Substitutions in an antibody Fv directed at virulence protein msgA

The binder covered a surface of msgA, a virulence protein from Enterobacteriaceae, formed by helices, strands and adjoining loops. This surface combined nonpolar and aromatic side chains with asparagines and a cluster of acidic residues. All structures and binding outcomes described here were computed, and none was measured.

Target sequence: MFVELVYDKRNVDGLVGAREIILAELTKRVHQIFPDAEVRVKPMQANGLNSDASKSDREKLNRMLEEMFEDANMWLVND

Starting Fv: VH: QVQLVQSGAEVKKPGASVKVSCKAFGYIFLFGNIHWVRQAPGQGLEWVGWIHAFFGRTNYAQKFQGRVTMTRDTSISTAYMELSRLRSDDTAVYYCARSLKRRGGIDIWGQGTMVTVSS VL: DIQMTQSPSSVSASVGDRVTIACRASESISNYLNWYQQRPGKAPQLLIYAASSLQSGVPSRFSGSGSGTDFTLTINSLQPEDFATYYCQQSYEDPSTFGGGTKLEIK

Computed backbone of the complex, before any changes:
Amino acid sequence: MFVELVYDKRNVDGLVGAREIILAELTKRVHQIFPDAEVRVKPMQANGLNSDASKSDREKLNRMLEEMFEDANMWLVND
Amino acid sequence: QVQLVQSGAEVKKPGASVKVSCKAFGYIFLFGNIHWVRQAPGQGLEWVGWIHAFFGRTNYAQKFQGRVTMTRDTSISTAYMELSRLRSDDTAVYYCARSLKRRGGIDIWGQGTMVTVSS
Amino acid sequence: DIQMTQSPSSVSASVGDRVTIACRASESISNYLNWYQQRPGKAPQLLIYAASSLQSGVPSRFSGSGSGTDFTLTINSLQPEDFATYYCQQSYEDPSTFGGGTKLEIK
Repeated sequence: MFVELVYDKRNVDGLVGAREIILAELTKRVHQIFPDAEVRVKPMQANGLNSDASKSDREKLNRMLEEMFEDANMWLVND
Repeated sequence: QVQLVQSGAEVKKPGASVKVSCKAFGYIFLFGNIHWVRQAPGQGLEWVGWIHAFFGRTNYAQKFQGRVTMTRDTSISTAYMELSRLRSDDTAVYYCARSLKRRGGIDIWGQGTMVTVSS
Repeated sequence: DIQMTQSPSSVSASVGDRVTIACRASESISNYLNWYQQRPGKAPQLLIYAASSLQSGVPSRFSGSGSGTDFTLTINSLQPEDFATYYCQQSYEDPSTFGGGTKLEIK
């Protein structure tokens, strides 16, 4: 299984090391659900989730991503 | 430093549409929710709806369903609210406002946009 | 939809007074209750979130309590800048709803 987050890099232009911070947090949260998943992030000019996961596993990933984004002031701002 | 800046006041005729913009500064736009809340003159606050900045998912109060559309453009960290088929009782100040959590407090508010609907 | 009922609709008080504002939800909202202050001609500002958590930068004379359906905002030792309108808001479910407001006026 792979999980790849595509995010709009223009929204993080002012944050040094944004890609590495996002990758670290995403990897932590994905591995709590799917310990063997390959995790990637892709700063682009688009937003999305790419994965070969099943429909039900993608629903789990989407709920995790919602929580991750709701907590962003805890893991992104503090670094 | 964190702020939401809205487009200027609008005067519209009944039956027209209005589109209000809301540009975010000083935080990562992808990681929040934008609410729209209106206040008629001398009245209380009324929630119109919200949009998730990353997913673009929306939810509207039933009274506005079919007349309101909320969008965002992540390339310019901007949210939009469009309200169609305007009536005189749509005259209000329209606020955009951020919450970081879906069920959290709304911690950053725009300055408001006065929309006046008159014949 | 969850209806939010605020009382009183207005209150007259003096600087230094203690004021209590009540908010009741039509059904349980757990602790997903937020309080806002709105000064005339200004946007609302968040005071309290999650029923009792003080927003950063808000003076400690403001406090919130309650859970379920019954909530209270308390302002200890009123200051001149506290004369404003106060709103409660449930963020438990969509559509989010506000109370009718409580106007706090100088006596």

Numbering is sequential along each chain and follows no antibody scheme. Binder residues carry their chain name, VH or VL, and unprefixed residues belong to the target.

The starting contacts came from VH. In CDR-H1, VH Ile28 and VH Leu30 lay against Asn11, while VH Phe31 met Phe69, Ala72, Trp75 and Leu76. In CDR-H2, VH Phe54 and VH Phe55 covered a neighboring patch, and VH Arg57 paired with Glu66. VH Lys101 in CDR-H3 paired with Asp71, and the framework hydrogen-bonded to Asp8, Asn11 and Asn47. Each variant was built on and compared with the incumbent, the best design up to that point.

The substitution evaluated first was VH leucine 30 to lysine, and the result was a looser predicted binder than the incumbent. The leucine had rested against Asn11, whereas the lysine variant could not be placed reliably. A charge may be poorly tolerated at this CDR-H1 position.

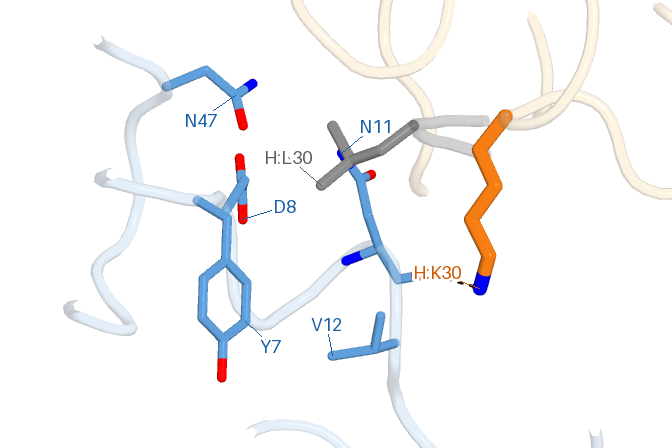
VH leucine 30 to lysine is shown near Tyr7, Asp8 and Asn11, with the old side chain gray, the new one orange and target residues blue. Throughout, dashed lines are the polar contacts of just the one model drawn; the text follows the consensus of the predictions, so the two can differ.

Incorporating VH leucine 30 to isoleucine reduced predicted affinity. No dependable structure showed what became of the Asn11 contact. Because isoleucine is similarly nonpolar but branches nearer the backbone, shape probably mattered here.

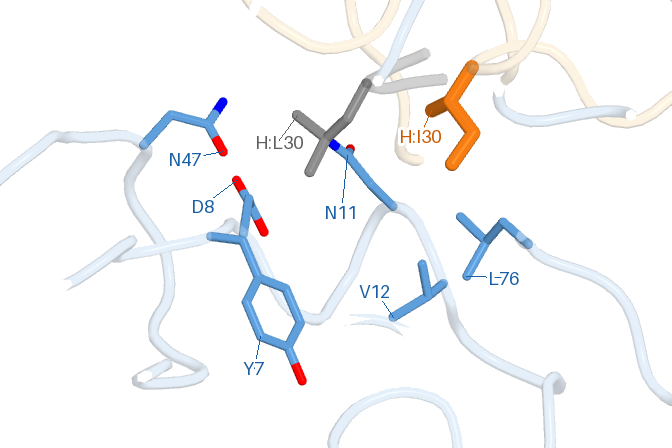
VH leucine 30 to isoleucine is shown with Asn11, Val12 and Leu76.

VH leucine 30 to methionine appeared favorable to modelled binding. Methionine kept the packing against Asn11, reached Tyr7 and added a backbone hydrogen bond with Asn11, although VH Leu100 lost its contact with Asn73. A flexible, unbranched, nonpolar side chain seemed to fit this site, and the variant became the incumbent.

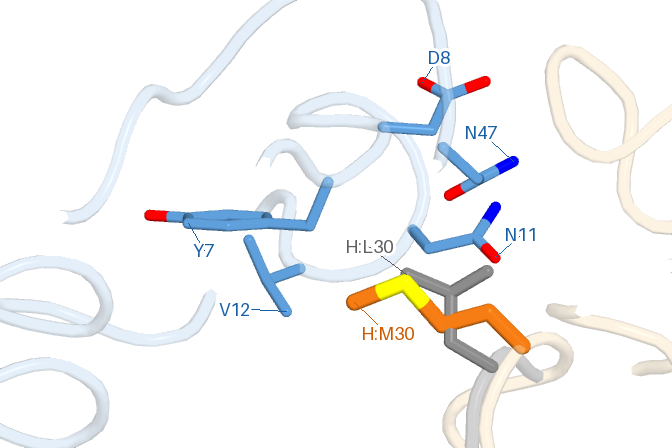
VH leucine 30 to methionine is shown with Tyr7, Asp8 and Asn11.

When VH phenylalanine 29 to proline and VH phenylalanine 54 to tyrosine were introduced together, the target had a far looser predicted partner. VH Phe29 had only grazed Asn11, while VH Phe54 had nestled among Leu5, Tyr7, Asn47, Gly48 and Phe69. The new complex was uncertain. Proline may have distorted CDR-H1, or the tyrosine hydroxyl may have been costly to bury.

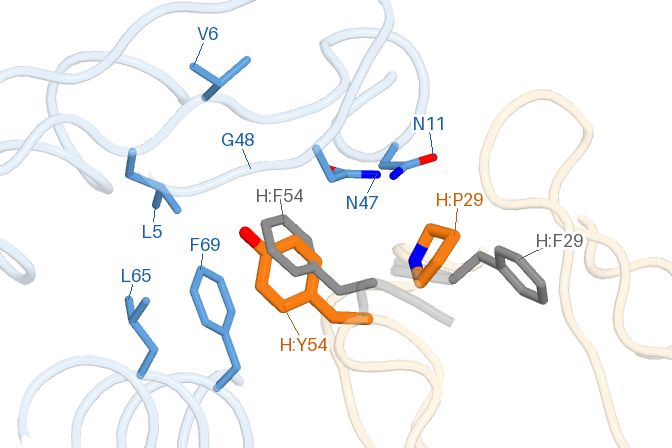
VH phenylalanine 29 to proline and VH phenylalanine 54 to tyrosine are shown with Leu5, Asn11 and Phe69.

The variant combining VH asparagine 33 to tyrosine with VH leucine 100 to glutamine behaved as a greatly improved binder in the model. The asparagine had made no lasting contact, but tyrosine packed against and hydrogen-bonded to Glu66 and Glu70. In CDR-H3, glutamine replaced a marginal Glu70 contact with a hydrogen bond to the Phe69 backbone, while elsewhere VH Ile28 lost Leu76. Hydrogen-bond donors with sufficient reach plausibly suited this acidic helix, though neither substitution could be credited alone. Both were carried forward.

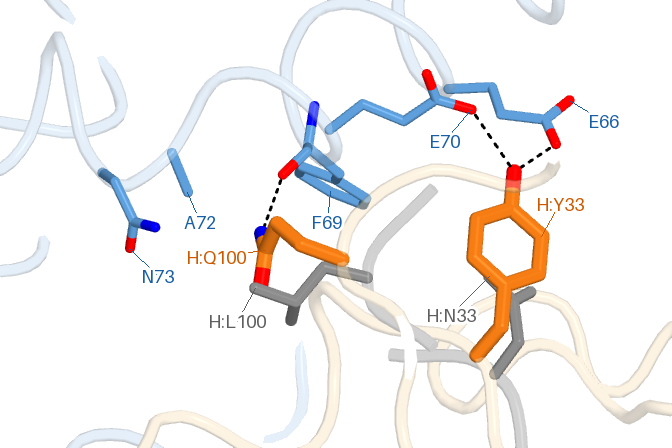
VH asparagine 33 to tyrosine and VH leucine 100 to glutamine are shown with Glu66, Phe69 and Glu70.

For VH phenylalanine 31 to proline with VH phenylalanine 54 to tyrosine, the computed verdict was a severely impaired binder. The two phenylalanines had covered the nonpolar surface around Phe69, and their replacements could not be located with confidence. The same tyrosine had now featured in two poor variants, but a proline accompanied it each time, leaving its own effect unresolved.

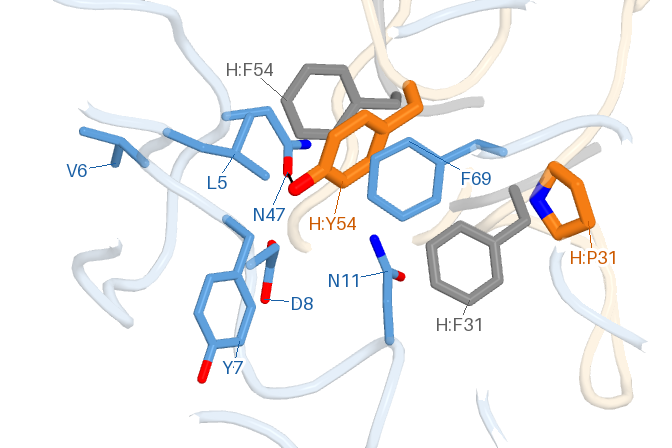
VH phenylalanine 31 to proline and VH phenylalanine 54 to tyrosine are shown with Leu5, Tyr7 and Phe69.

VH histidine 52 to glutamate was evaluated next and gave a tighter predicted binder, which became the incumbent. This CDR-H2 histidine had brushed Glu66 and Phe69, whereas glutamate made no persistent contact. Packing shifted elsewhere: VH Ile28 regained Leu76, VH Met30 reached Asp8 and VH Phe55 reached Gly48. Meanwhile, Glu66 lost its packing with VH Tyr33 and VH Phe55 and its salt bridge with VH Arg57. The benefit was presumably indirect, and the contacts did not clearly explain it.

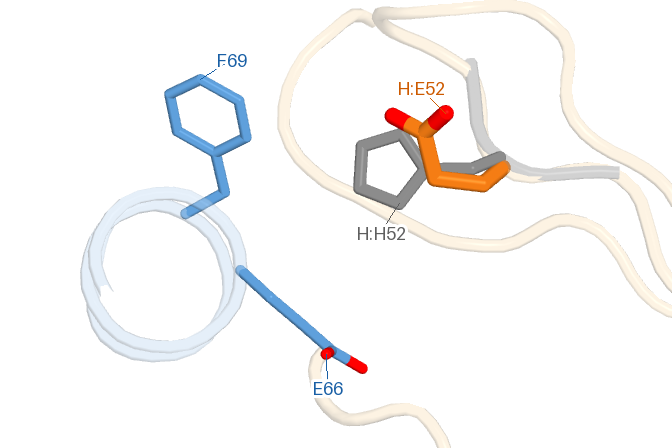
VH histidine 52 to glutamate is shown with Glu66 and Phe69.

Incorporating VH glutamine 100 to lysine sharply reduced predicted affinity. In this background, both side chains merely skimmed Glu70 and Asn73. However, VH Arg102 lost its salt bridge to Glu66 and its backbone hydrogen bond with Glu70, and VH Phe55 left Leu65. An extra positive charge may have unsettled the already basic CDR-H3, despite the acidic surface opposite.

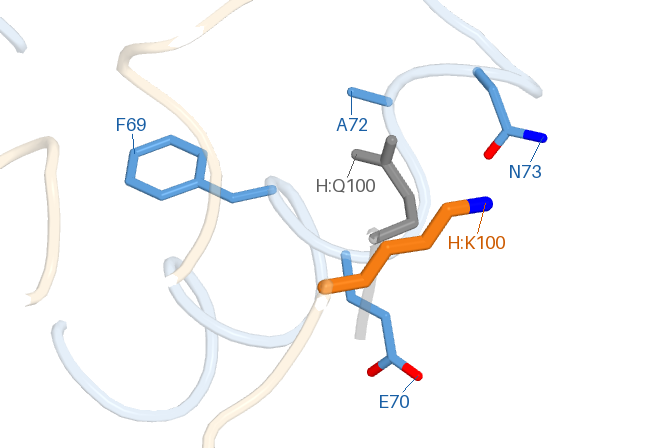
VH glutamine 100 to lysine is shown with Phe69, Glu70 and Asn73.

Placed in the incumbent, VH phenylalanine 29 to arginine and VH phenylalanine 54 to methionine appeared strongly unfavorable to modelled binding. Arginine formed a salt bridge with Asp13 and hydrogen bonds to the backbone of Arg10 and Asn11. Methionine kept Asn47 and Phe69 but gave up Leu5, Tyr7 and Gly48, and VH Met30 lost Tyr7 and Asp8. The new polar contacts apparently could not offset the lost packing.

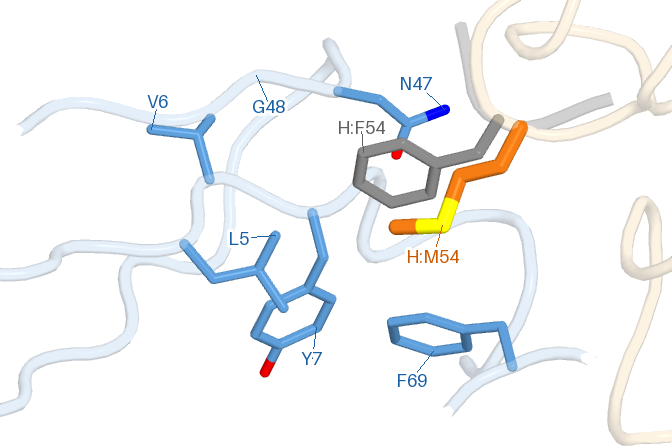
VH phenylalanine 54 to methionine is shown with Leu5, Tyr7, Asn47 and Phe69.

With VH tyrosine 33 to valine and VH phenylalanine 55 to arginine engineered in, the Fv was predicted to be a much looser partner. Valine could not maintain the hydrogen bond to Glu66, and arginine exchanged packing against Gly48 and Leu65 for a hydrogen bond to Asn62. Either loss could have accounted for the decline.

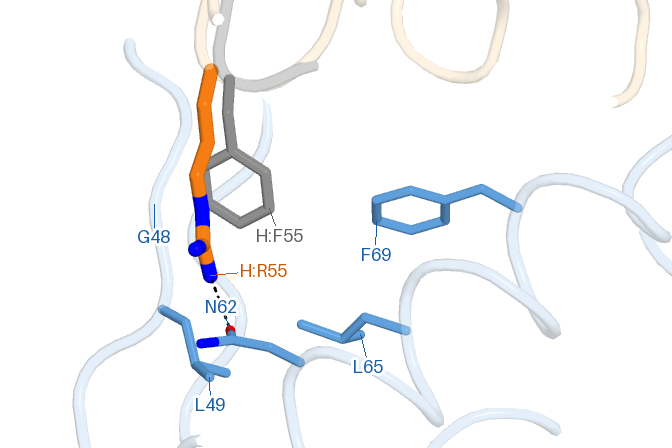
VH phenylalanine 55 to arginine is shown with Gly48, Asn62 and Leu65.

The variant carrying VH phenylalanine 54 to methionine and VH glutamine 100 to isoleucine behaved as a badly compromised binder in the prediction. It yielded no trustworthy bound arrangement. The ring had spanned the patch from Leu5 to Phe69, while the glutamine made only glancing contact, so loss of aromatic packing was a plausible but unisolated cause.

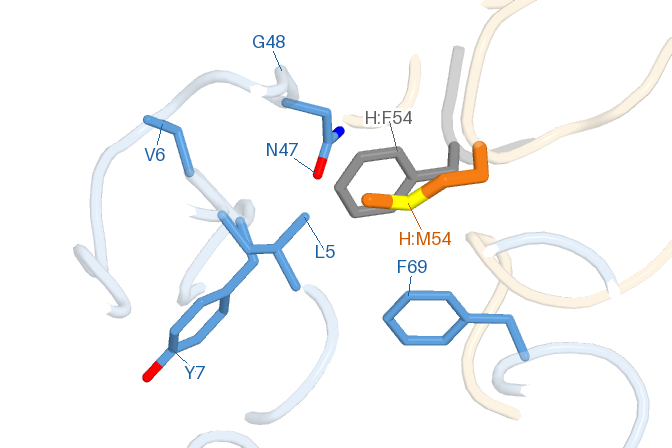
VH phenylalanine 54 to methionine is shown with Leu5, Tyr7, Gly48 and Phe69.

For VH methionine 30 to serine, the verdict was greatly impaired predicted binding. Serine still touched Asn11 and hydrogen-bonded to it and to Asn47, but no longer reached Tyr7 or Asp8. VH Phe31 also lost Trp75, and the framework bonds from VH Thr74 to Asn47 and VH Ser75 to Asp8 disappeared. The longer methionine probably helped to seat its neighbors.

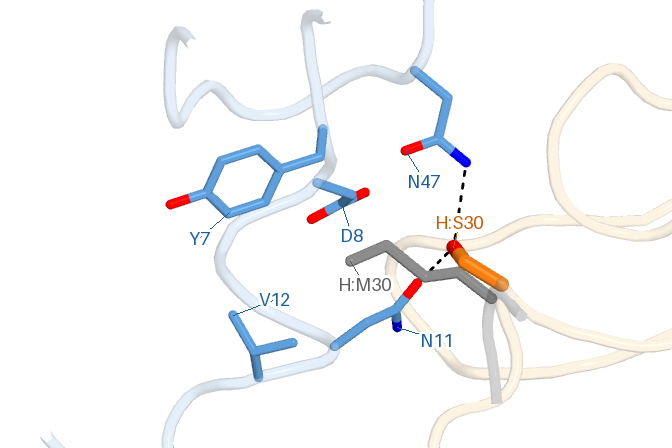
VH methionine 30 to serine is shown with Tyr7, Asn11 and Asn47.

Evaluation of VH phenylalanine 31 to valine with VH lysine 101 to asparagine gave a far looser predicted binder than the incumbent. The bound geometry was uncertain. Valine was probably too small to cover Phe69, Ala72, Trp75 and Leu76, and neutral asparagine could not reproduce the lysine's salt bridge with Asp71.

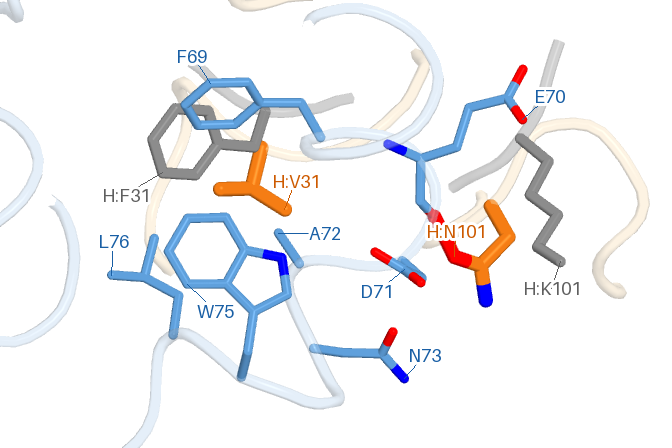
VH phenylalanine 31 to valine and VH lysine 101 to asparagine are shown with Phe69, Asp71 and Trp75.

Incorporating VH phenylalanine 31 to leucine and VH arginine 102 to proline greatly lowered computed affinity. Again, no reliable complex emerged. Leucine preserved nonpolar character but lacked the flat ring that had met Phe69 and Trp75. Proline removed the charge that paired with Glu66 and may have bent the backbone away from Glu70. The two effects could not be separated.

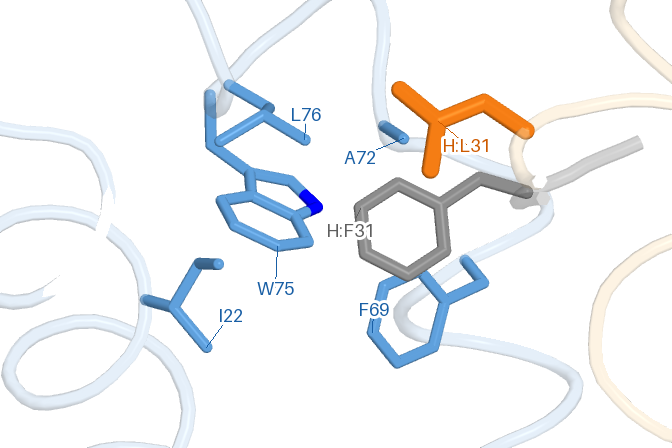
VH phenylalanine 31 to leucine is shown with Phe69, Ala72, Trp75 and Leu76.

VH phenylalanine 29 to tryptophan appeared highly unfavorable to predicted binding. Where phenylalanine had scarcely met Asn11, tryptophan made a backbone hydrogen bond with it. However, neighboring VH Met30 lost its own bond to Asn11 and its packing against Asp8 and Asn11, contacting Phe69 instead. The larger ring may have rearranged CDR-H1 at a cost that new contacts elsewhere did not repay.

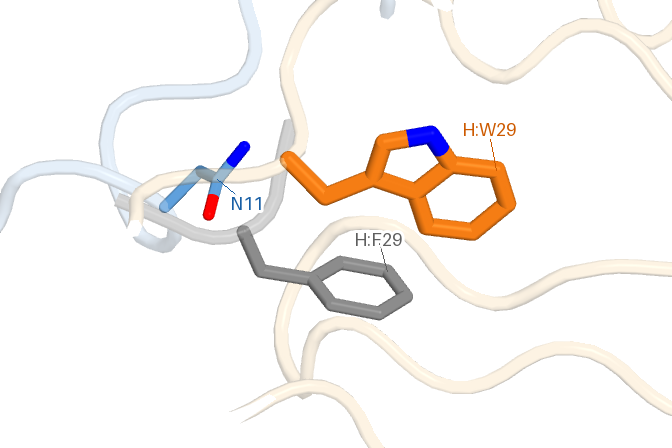
VH phenylalanine 29 to tryptophan is shown with Asn11.

When VH phenylalanine 29 to tyrosine and VH tyrosine 33 to histidine were introduced, the modelled Fv became a far looser partner. The new tyrosine made no stable contact, and histidine only brushed Glu66 and Glu70, losing the Glu66 hydrogen bond. VH Met30 also lost Tyr7, Asp8 and its bond to Asn11. Histidine's shorter reach and a shifted loop were both possible causes.

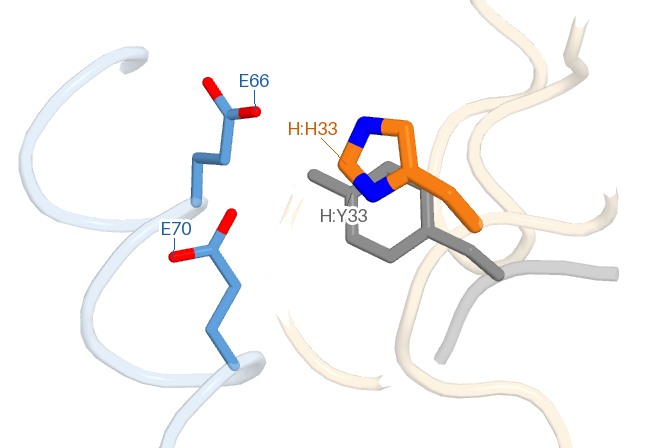
VH tyrosine 33 to histidine is shown with Glu66 and Glu70.

The VH arginine 57 to threonine variant behaved as a severely compromised binder in the model. In the incumbent, this arginine had only a faint contact with Asn62, and threonine made no consistent contact. So small a change at the interface did not explain so large a decline.

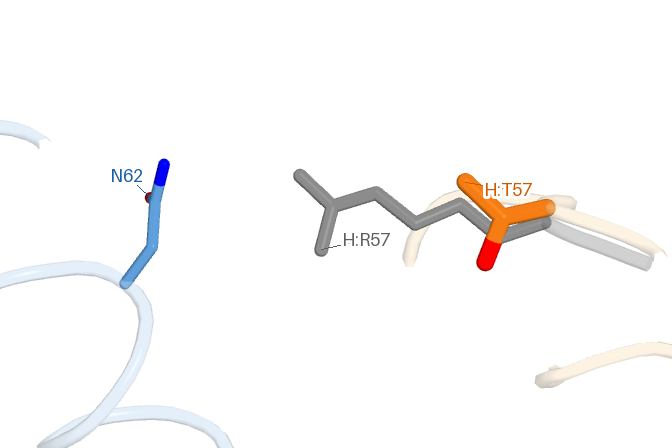
VH arginine 57 to threonine is shown with Asn62.

The best design overall carried four VH substitutions: leucine 30 to methionine, asparagine 33 to tyrosine, histidine 52 to glutamate and leucine 100 to glutamine. VL was unchanged. This design was predicted to bind far better than the starting Fv, and its interface was modelled with confidence.

Final Fv: VH: QVQLVQSGAEVKKPGASVKVSCKAFGYIFMFGYIHWVRQAPGQGLEWVGWIEAFFGRTNYAQKFQGRVTMTRDTSISTAYMELSRLRSDDTAVYYCARSQKRRGGIDIWGQGTMVTVSS VL: DIQMTQSPSSVSASVGDRVTIACRASESISNYLNWYQQRPGKAPQLLIYAASSLQSGVPSRFSGSGSGTDFTLTINSLQPEDFATYYCQQSYEDPSTFGGGTKLEIK

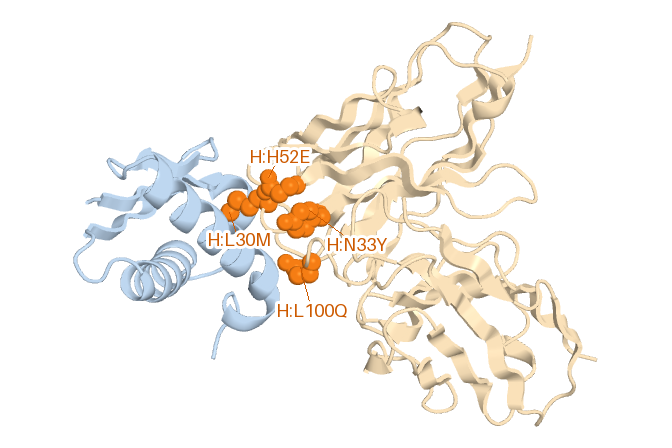
The whole final complex is shown with the target pale blue, the binder pale orange and the side chains that differ from the start as orange spheres.

Taken together, the predictions favored an aromatic core, with VH Phe31 against Phe69, Ala72, Trp75 and Leu76, VH Phe54 against Leu5, Tyr7 and Phe69, and VH Phe55 against Gly48 and Leu65. These rings were only ever replaced alongside another substitution, so their individual importance remained an inference. Beside them, VH position 30 did best with a long, unbranched, nonpolar side chain reaching Tyr7, Asp8 and Asn11, while the small hydroxyl-bearing framework residues VH Thr74, VH Ser75 and VH Ser77 supplied hydrogen bonds.

Along the acidic helix, the predictions favored VH Tyr33 as a donor to Glu66, together with neutral, polar VH Gln100, and basic VH Lys101 and VH Arg102 paired with Asp71 and Glu66. They also favored keeping VH Phe29, VH Glu52 and VH Arg57, although these made little direct contact. They disfavored lysine at VH positions 30 and 100, isoleucine or serine at VH position 30, tryptophan at VH position 29, and combinations that put proline in a contact loop or traded aromatic packing for polar contacts.